# Binding a charged, loop-rich face of thiamine-phosphate synthase

How does a small helical protein hold on to a surface where charged groups, exposed backbone and nonpolar side chains lie side by side? Burying a polar group costs it its water, so the binder has to offer a partner in return while also fitting the greasy patches nearby. That is our problem on thiamine-phosphate synthase from Bacillota, an enzyme of vitamin B1 synthesis.

Here is the target: MLELYLVSDRSWLNDRPLEEDIEQAILGGVTMVQLREKNLTDEEFTIQAKKVKTICSKYHIPFIINDNVAVALAVDSDGIHIGQDDQPVKRVRKIIGPHKIIGVSAHNLKEALAAKEDGADYLGVGAMFNTSTKDDATAVSFTQLHEITTKIGLPVVAIGGINQDNCLLLKGTKIDGIAVVSAIMSAPDIKEAAAKLKAHARGIYD

And here is our starting minibinder, 78 residues long: MSERLEKIAKEAKEYSKKAREALEKGDVSKSFEYVKKLGDKRIELKLYPPPEDREKVEEIIKEIDKLINAYMKLRESQ

Folding the sequences together gives this model.
Amino acid sequence: MLELYLVSDRSWLNDRPLEEDIEQAILGGVTMVQLREKNLTDEEFTIQAKKVKTICSKYHIPFIINDNVAVALAVDSDGIHIGQDDQPVKRVRKIIGPHKIIGVSAHNLKEALAAKEDGADYLGVGAMFNTSTKDDATAVSFTQLHEITTKIGLPVVAIGGINQDNCLLLKGTKIDGIAVVSAIMSAPDIKEAAAKLKAHARGIYD
Amino acid sequence: MSERLEKIAKEAKEYSKKAREALEKGDVSKSFEYVKKLGDKRIELKLYPPPEDREKVEEIIKEIDKLINAYMKLRESQ
């Protein structure tokens, strides 16, 4: 379910609608989709989210909204993913109800334990790999990742700079999945990129 | 309760038992494989609940949470 988690990004769209690229990723083997929009109004985000939800529903793929509780409610997504600077997990749970998925970004065991206590259903832990100096401020070591996965008792998805060249370095960390952005979204053939990464990443979970 | 829910409830108890047994044998890695399967069932129930048994789904999720927490406490005492 979490094995190959796509997080969307508009950076590589040319003239194609975002939902078409997401559909290609699903056809390649993506198991879960998070829609992330940073520069849209809530109305615009809701419109995009309805299109992406239609695609995800067609293939029975879980559909998650990043950050925006109002949009998640408006489109009746399967859940929401929130970071440490977003609304508290307990407040989000109260708003969206007991049956929706809440994923939480965590960078260390303290954050992971707090998220679990407050009602998170899974964790995103990263960034694991980065090429940007700004991302180094939130980097997570393999030791920290392993500490979280072995102590938390929630599903953990690793994120941050993961691609076909480095994903097998995560073997032995006891993660439940990987979340990727550019490894799929920037590819010239999105379906093929997702399929190759899905097949390669199986070596993490063996 | 639906046949699907009965199966999930039975599997959750079996995974919890296997996790505990592996931990008692010192196979920490194997024990954690079973606990991850509990987590997978929990998410599956939240995403795809049988509509006719909503109260029972919530009961099973609570039981899975208790089983996971019991395992984590046992592991800490190791």

The binder presents its second helix, its third helix and the loop between them. All the structures and binding effects we discuss are computed estimates, and none has been tested by experiment. At each step, we compare a variant with the running best.

## The second helix and the target's aspartates

We begin by changing binder arginine 42 to leucine, a swap predicted to impair binding. Arg42 forms a salt bridge with target Asp121, and with leucine there, the binder has no reliable placement. An uncharged side chain cannot pair with the carboxylate, which probably explains the setback. We keep the starting design.

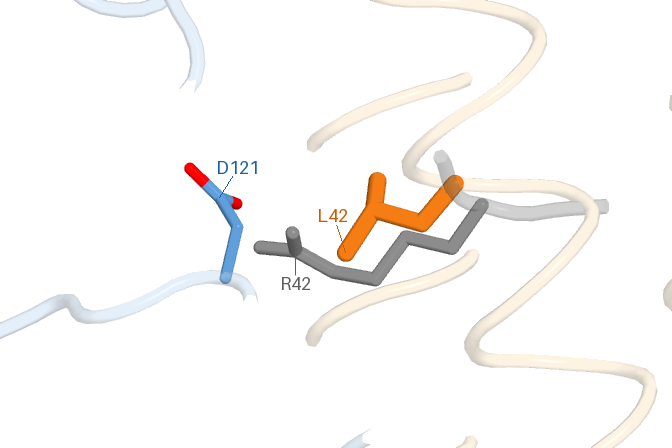
Arginine 42 to leucine beside target Asp121, with the old side chain gray, the new one orange and target residues blue. In every panel, a dashed line is a polar contact in that particular model; some don't hold up in repeat predictions, and the text doesn't count them.

Next come two swaps together, lysine 36 to alanine and isoleucine 43 to leucine. The modelled interaction gets weaker. In the running best, Lys36 rests against target Asp176 and pairs with its charge, while Ile43 touches target Met1 and Pro155. The variant's position is uncertain, and this step cannot separate the missing charge from the altered branching. Neither swap stays.

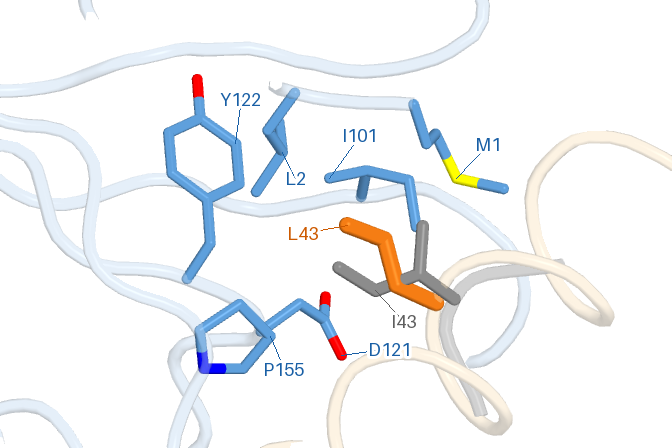
Isoleucine 43 to leucine among target Met1, Leu2, Ile101, Tyr122 and Pro155.

Now we take lysine 36 to alanine by itself, and it is predicted to be very damaging. A methyl group can neither reach target Asp176 nor balance its charge, and again no dependable complex emerges. So this swap is enough to cause trouble. The previous pair fares less badly, but with both placements uncertain, that is thin evidence in favor of Leu43. Lysine remains.

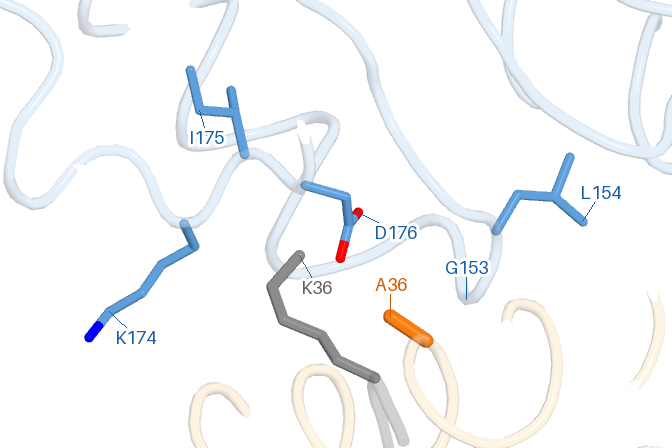
Lysine 36 to alanine near target Lys174, Ile175 and Asp176.

Changing lysine 46 to glutamate is expected to reduce affinity sharply. Lys46 sits close to the like charge of target Arg93, but it also bridges to Asp121, hydrogen-bonds to the backbone of Pro98 and Lys100, and lies against His99 and Ile101. The variant finds no convincing position. Glutamate might suit the arginine, yet it would repel the aspartate and could not donate those hydrogen bonds. We leave it behind.

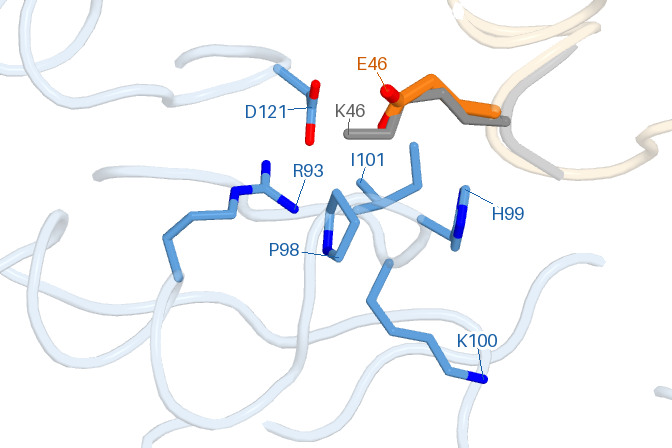
Lysine 46 to glutamate, laid onto the earlier design's pose, with target Arg93, Pro98, Lys100 and Asp121.

## The connecting loop and its neighbors

The next step combines lysine 36 to arginine with tyrosine 48 to phenylalanine, and is predicted to be harmful. Arginine retains the charge that pairs with target Asp176. Phenylalanine retains the ring that touches target Met1, but lacks the hydroxyl available for Tyr48's hydrogen bond to the backbone of target His60. Conservative as both look, the binding geometry becomes doubtful, and we cannot assign blame. The starting design is still the running best.

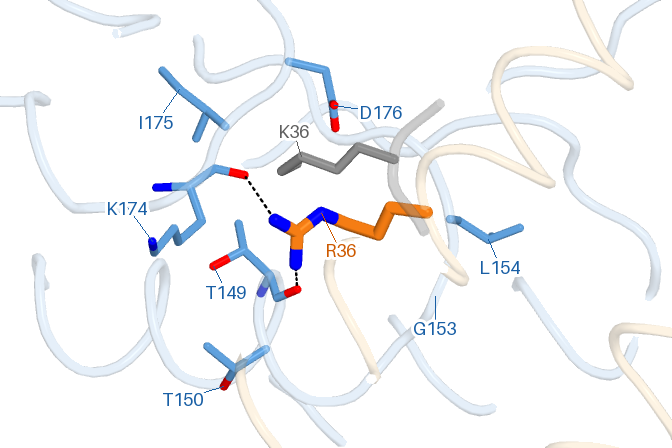
Lysine 36 to arginine near target Thr150, Lys174 and Asp176.

Then we change tyrosine 48 to glutamate and arginine 54 to tyrosine. The modelled interaction gets much stronger. Glu48 gives up the contacts with target Met1 and His60 and lands near Asp78, a like charge. Tyr54 lies against target His99, as the arginine does. Elsewhere, binder Ile43 gains target Ile101, and binder Asp40 is no longer close to target Asp176.

A ring may suit the histidine, and the shifted fit may relieve repulsion at Asp40. Still, the contacts do not fully explain so large a gain, and neither swap earns the credit alone. Both go into the new running best.

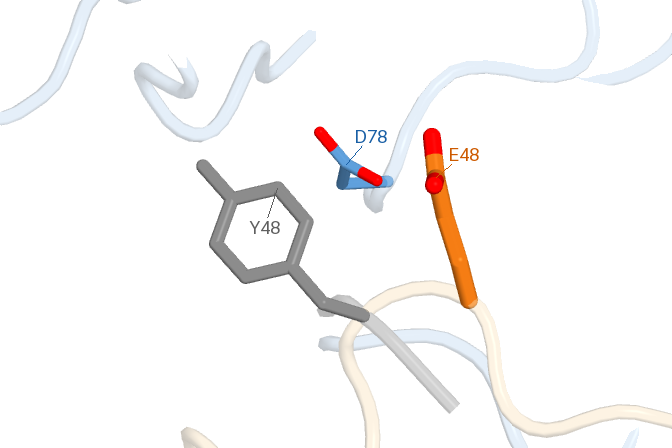
Tyrosine 48 to glutamate near target Asp78, with the old binder laid onto the new pose.

Next door, leucine 47 to phenylalanine is predicted to improve binding. Leu47 touches target Met1, Pro62, Asp78 and Ile101. The ring lets go of Ile101, keeps the others and reaches His60 and Ile61. Meanwhile, binder Ile43 moves from target Met1 to Leu2, and Lys36 loses a backbone hydrogen bond to target Ile175. A broad, flat side chain seems to cover this patch better, so we carry Phe47 forward.

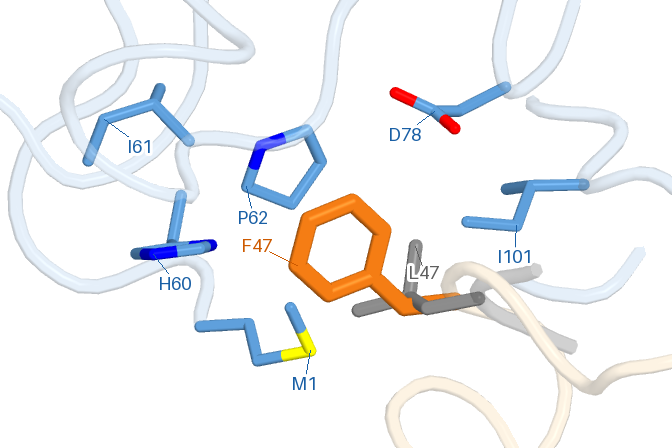
Leucine 47 to phenylalanine among target Met1, His60, Ile61, Pro62, Asp78 and Ile101.

What about aspartate 40 to phenylalanine? It is predicted to be highly damaging. In the running best, Asp40 hydrogen-bonds to the backbone of target Met1. The ring instead presses against target Leu2, Pro155 and Asp176. Binder Ile43 trades Leu2 for Met1 and Asp121, and binder Phe32 loses target Lys174. The added packing apparently cannot repay a lost hydrogen bond and a bulky hydrophobe beside a carboxylate. Aspartate stays.

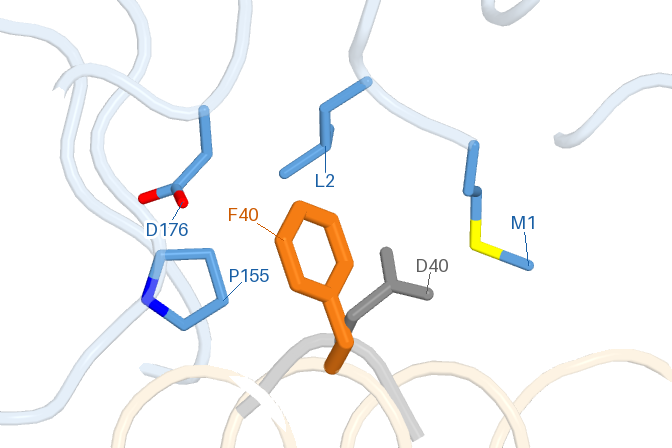
Aspartate 40 to phenylalanine with target Met1, Leu2, Pro155 and Asp176.

We now pair glutamate 48 to phenylalanine with arginine 75 to lysine, and the modelled interaction gets far weaker. Phe48 removes the like charge near target Asp78 and touches Met1 and Pro62. Lys75 still hydrogen-bonds to target Thr150, through its backbone. Binder Phe47 gains target Met32 and Ile101, but Asp40 loses its bond to target Met1, and Ile43 loses target Leu2 and Ile101. Those losses may matter more than the gains, though we cannot say which swap is responsible. Both are dropped.

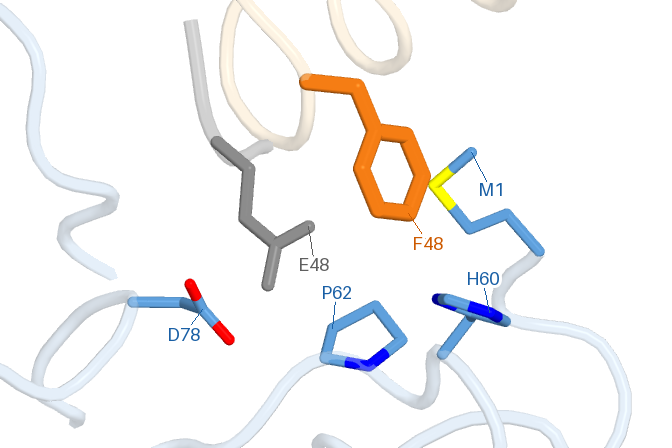
Glutamate 48 to phenylalanine near target Met1, His60, Pro62 and Asp78.

## Along the paired helices

On the third helix, tyrosine 71 to phenylalanine is expected to reduce affinity. Tyr71 hydrogen-bonds to the backbone of target Thr150, whereas Phe71 makes no consistent contact with the target. Only the hydroxyl differs, so that group very likely supplies the benefit. We keep tyrosine.

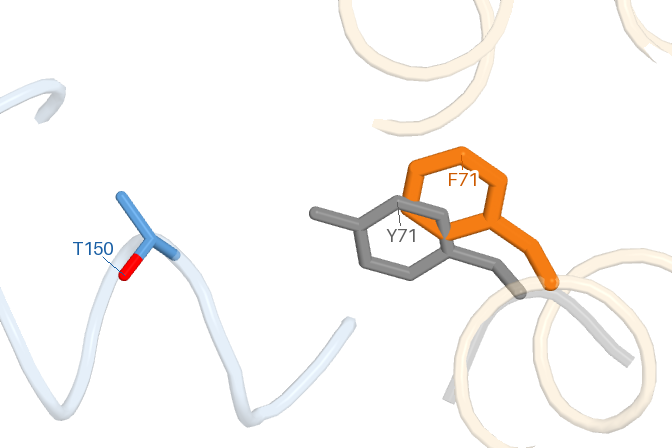
Tyrosine 71 to phenylalanine beside target Thr150.

Phenylalanine 47 to glutamine, together with isoleucine 68 to leucine, is predicted to impair binding severely. The first puts a polar amide where the ring covers target Met1 and the His60 to Pro62 loop. The second reshapes the side chain resting on target Gly153. No trustworthy arrangement results. Losing the ring is a plausible cause, given the earlier step at 47, but Leu68 may contribute. The running best is unchanged.

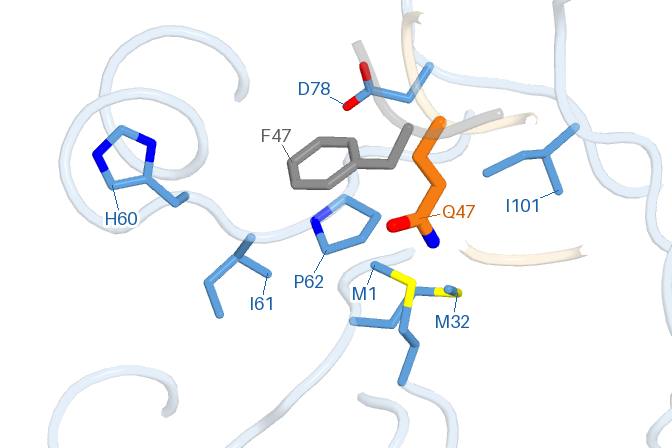
Phenylalanine 47 to glutamine, laid onto the earlier design's pose, with target Met1, His60, Ile61, Pro62 and Asp78.

Back on the second helix, we combine arginine 42 to leucine with glutamate 44 to leucine. This is predicted to be very harmful. Arg42 pairs with target Asp121 and Glu44 leans on target Met1, while the variant cannot be placed with any assurance. That agrees with our opening step on the value of the salt bridge, but leaves the effect of Leu44 unknown. Neither is retained.

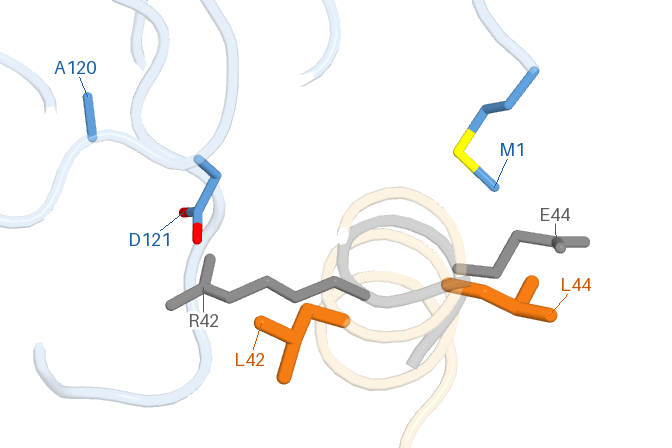
Glutamate 44 to leucine and arginine 42 to leucine near target Met1, Ala120 and Asp121.

With arginine 75 to glutamate, the modelled interaction gets weaker. Arg75 hydrogen-bonds to target Thr150, which the shorter glutamate only grazes. Reach and a hydrogen-bond donor seem useful here. Lysine offers both, so its poor showing alongside Phe48 would need another explanation. We stay with arginine.

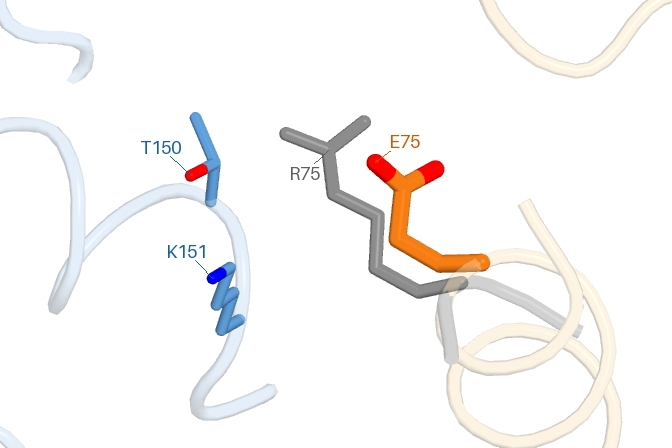
Arginine 75 to glutamate near target Thr150 and Lys151.

Methionine 72 to glutamine is predicted to be tolerated, with essentially no change in binding. Met72 lies against target Lys116 and Ile152. Glutamine exchanges Ile152 for Leu113 and adds a hydrogen bond to Lys116. Elsewhere, binder Asp40 loses its bond to target Met1 and approaches Asp176, and Ile43 loses target Ile101. Gains and losses appear to cancel, and methionine stays.

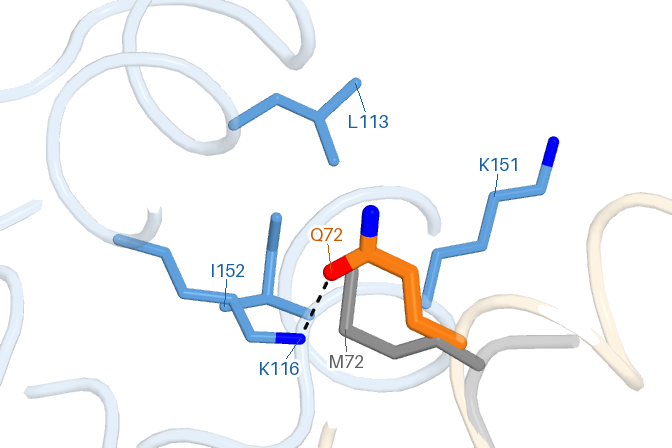
Methionine 72 to glutamine among target Leu113, Lys116, Lys151 and Ile152.

Changing lysine 36 to arginine along with tyrosine 54 to leucine is expected to reduce affinity greatly. Arg36 keeps the salt bridge to target Asp176, but its backbone hydrogen bond goes to target Tyr205, where lysine's goes to Lys174. Leu54 still touches target His99. With so much preserved, the contacts do not account for the size of the drop, and neither swap is isolated. We discard both.

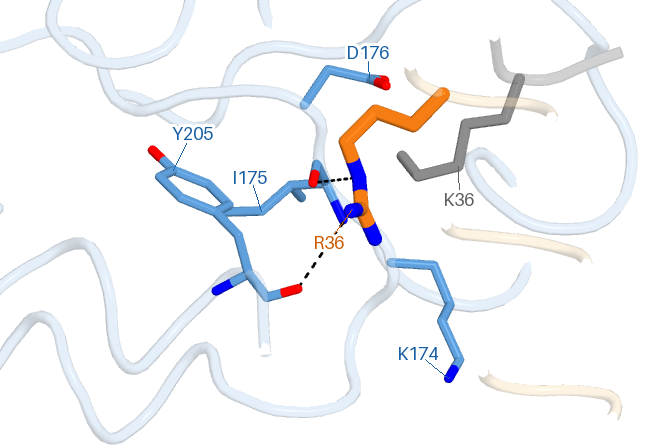
Lysine 36 to arginine with target Lys174, Ile175, Asp176 and Tyr205.

## The whole interface

Our best design overall carries leucine 47 to phenylalanine, tyrosine 48 to glutamate and arginine 54 to tyrosine. It is predicted to bind much better than the start, and its interface is modelled with confidence.

Its sequence is: MSERLEKIAKEAKEYSKKAREALEKGDVSKSFEYVKKLGDKRIELKFEPPPEDYEKVEEIIKEIDKLINAYMKLRESQ

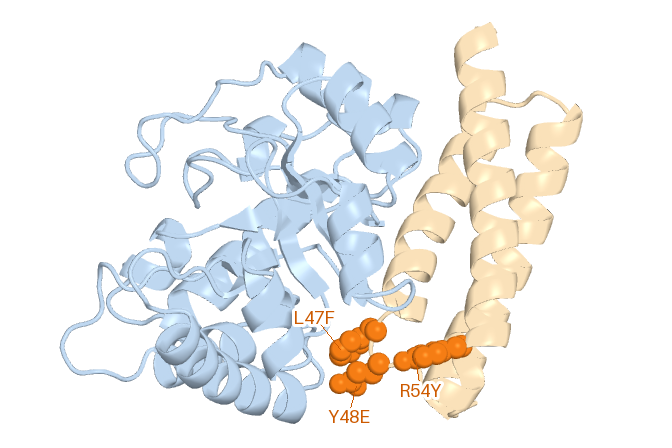
The final complex, with the target pale blue, the binder pale orange and side chains that differ from the start as orange spheres.

So what does this target want? The predictions favor positive side chains facing its aspartates: binder Lys36 at Asp176, and Arg42 and Lys46 at Asp121. They favor an aromatic ring at binder position 47, over target Met1 and the His60 to Pro62 loop, with Ile43 supplying nonpolar packing nearby. They also favor hydrogen-bonding partners, with binder Asp40 at the backbone of target Met1, and Tyr71 and Arg75 at target Thr150. Glu48 and Tyr54 are supported as a pair, while position 72 accepts methionine or glutamine.

On the same computed evidence, avoid removing or reversing those positive charges, putting a bulky hydrophobe at 40, stripping the hydroxyl from 71 or placing an acid at 75. Be wary of arginine at 36 and phenylalanine at 48, although each appears only alongside another swap. Above all, the predictions favor preserving the polar partnerships, even where a swap offers extra packing in exchange.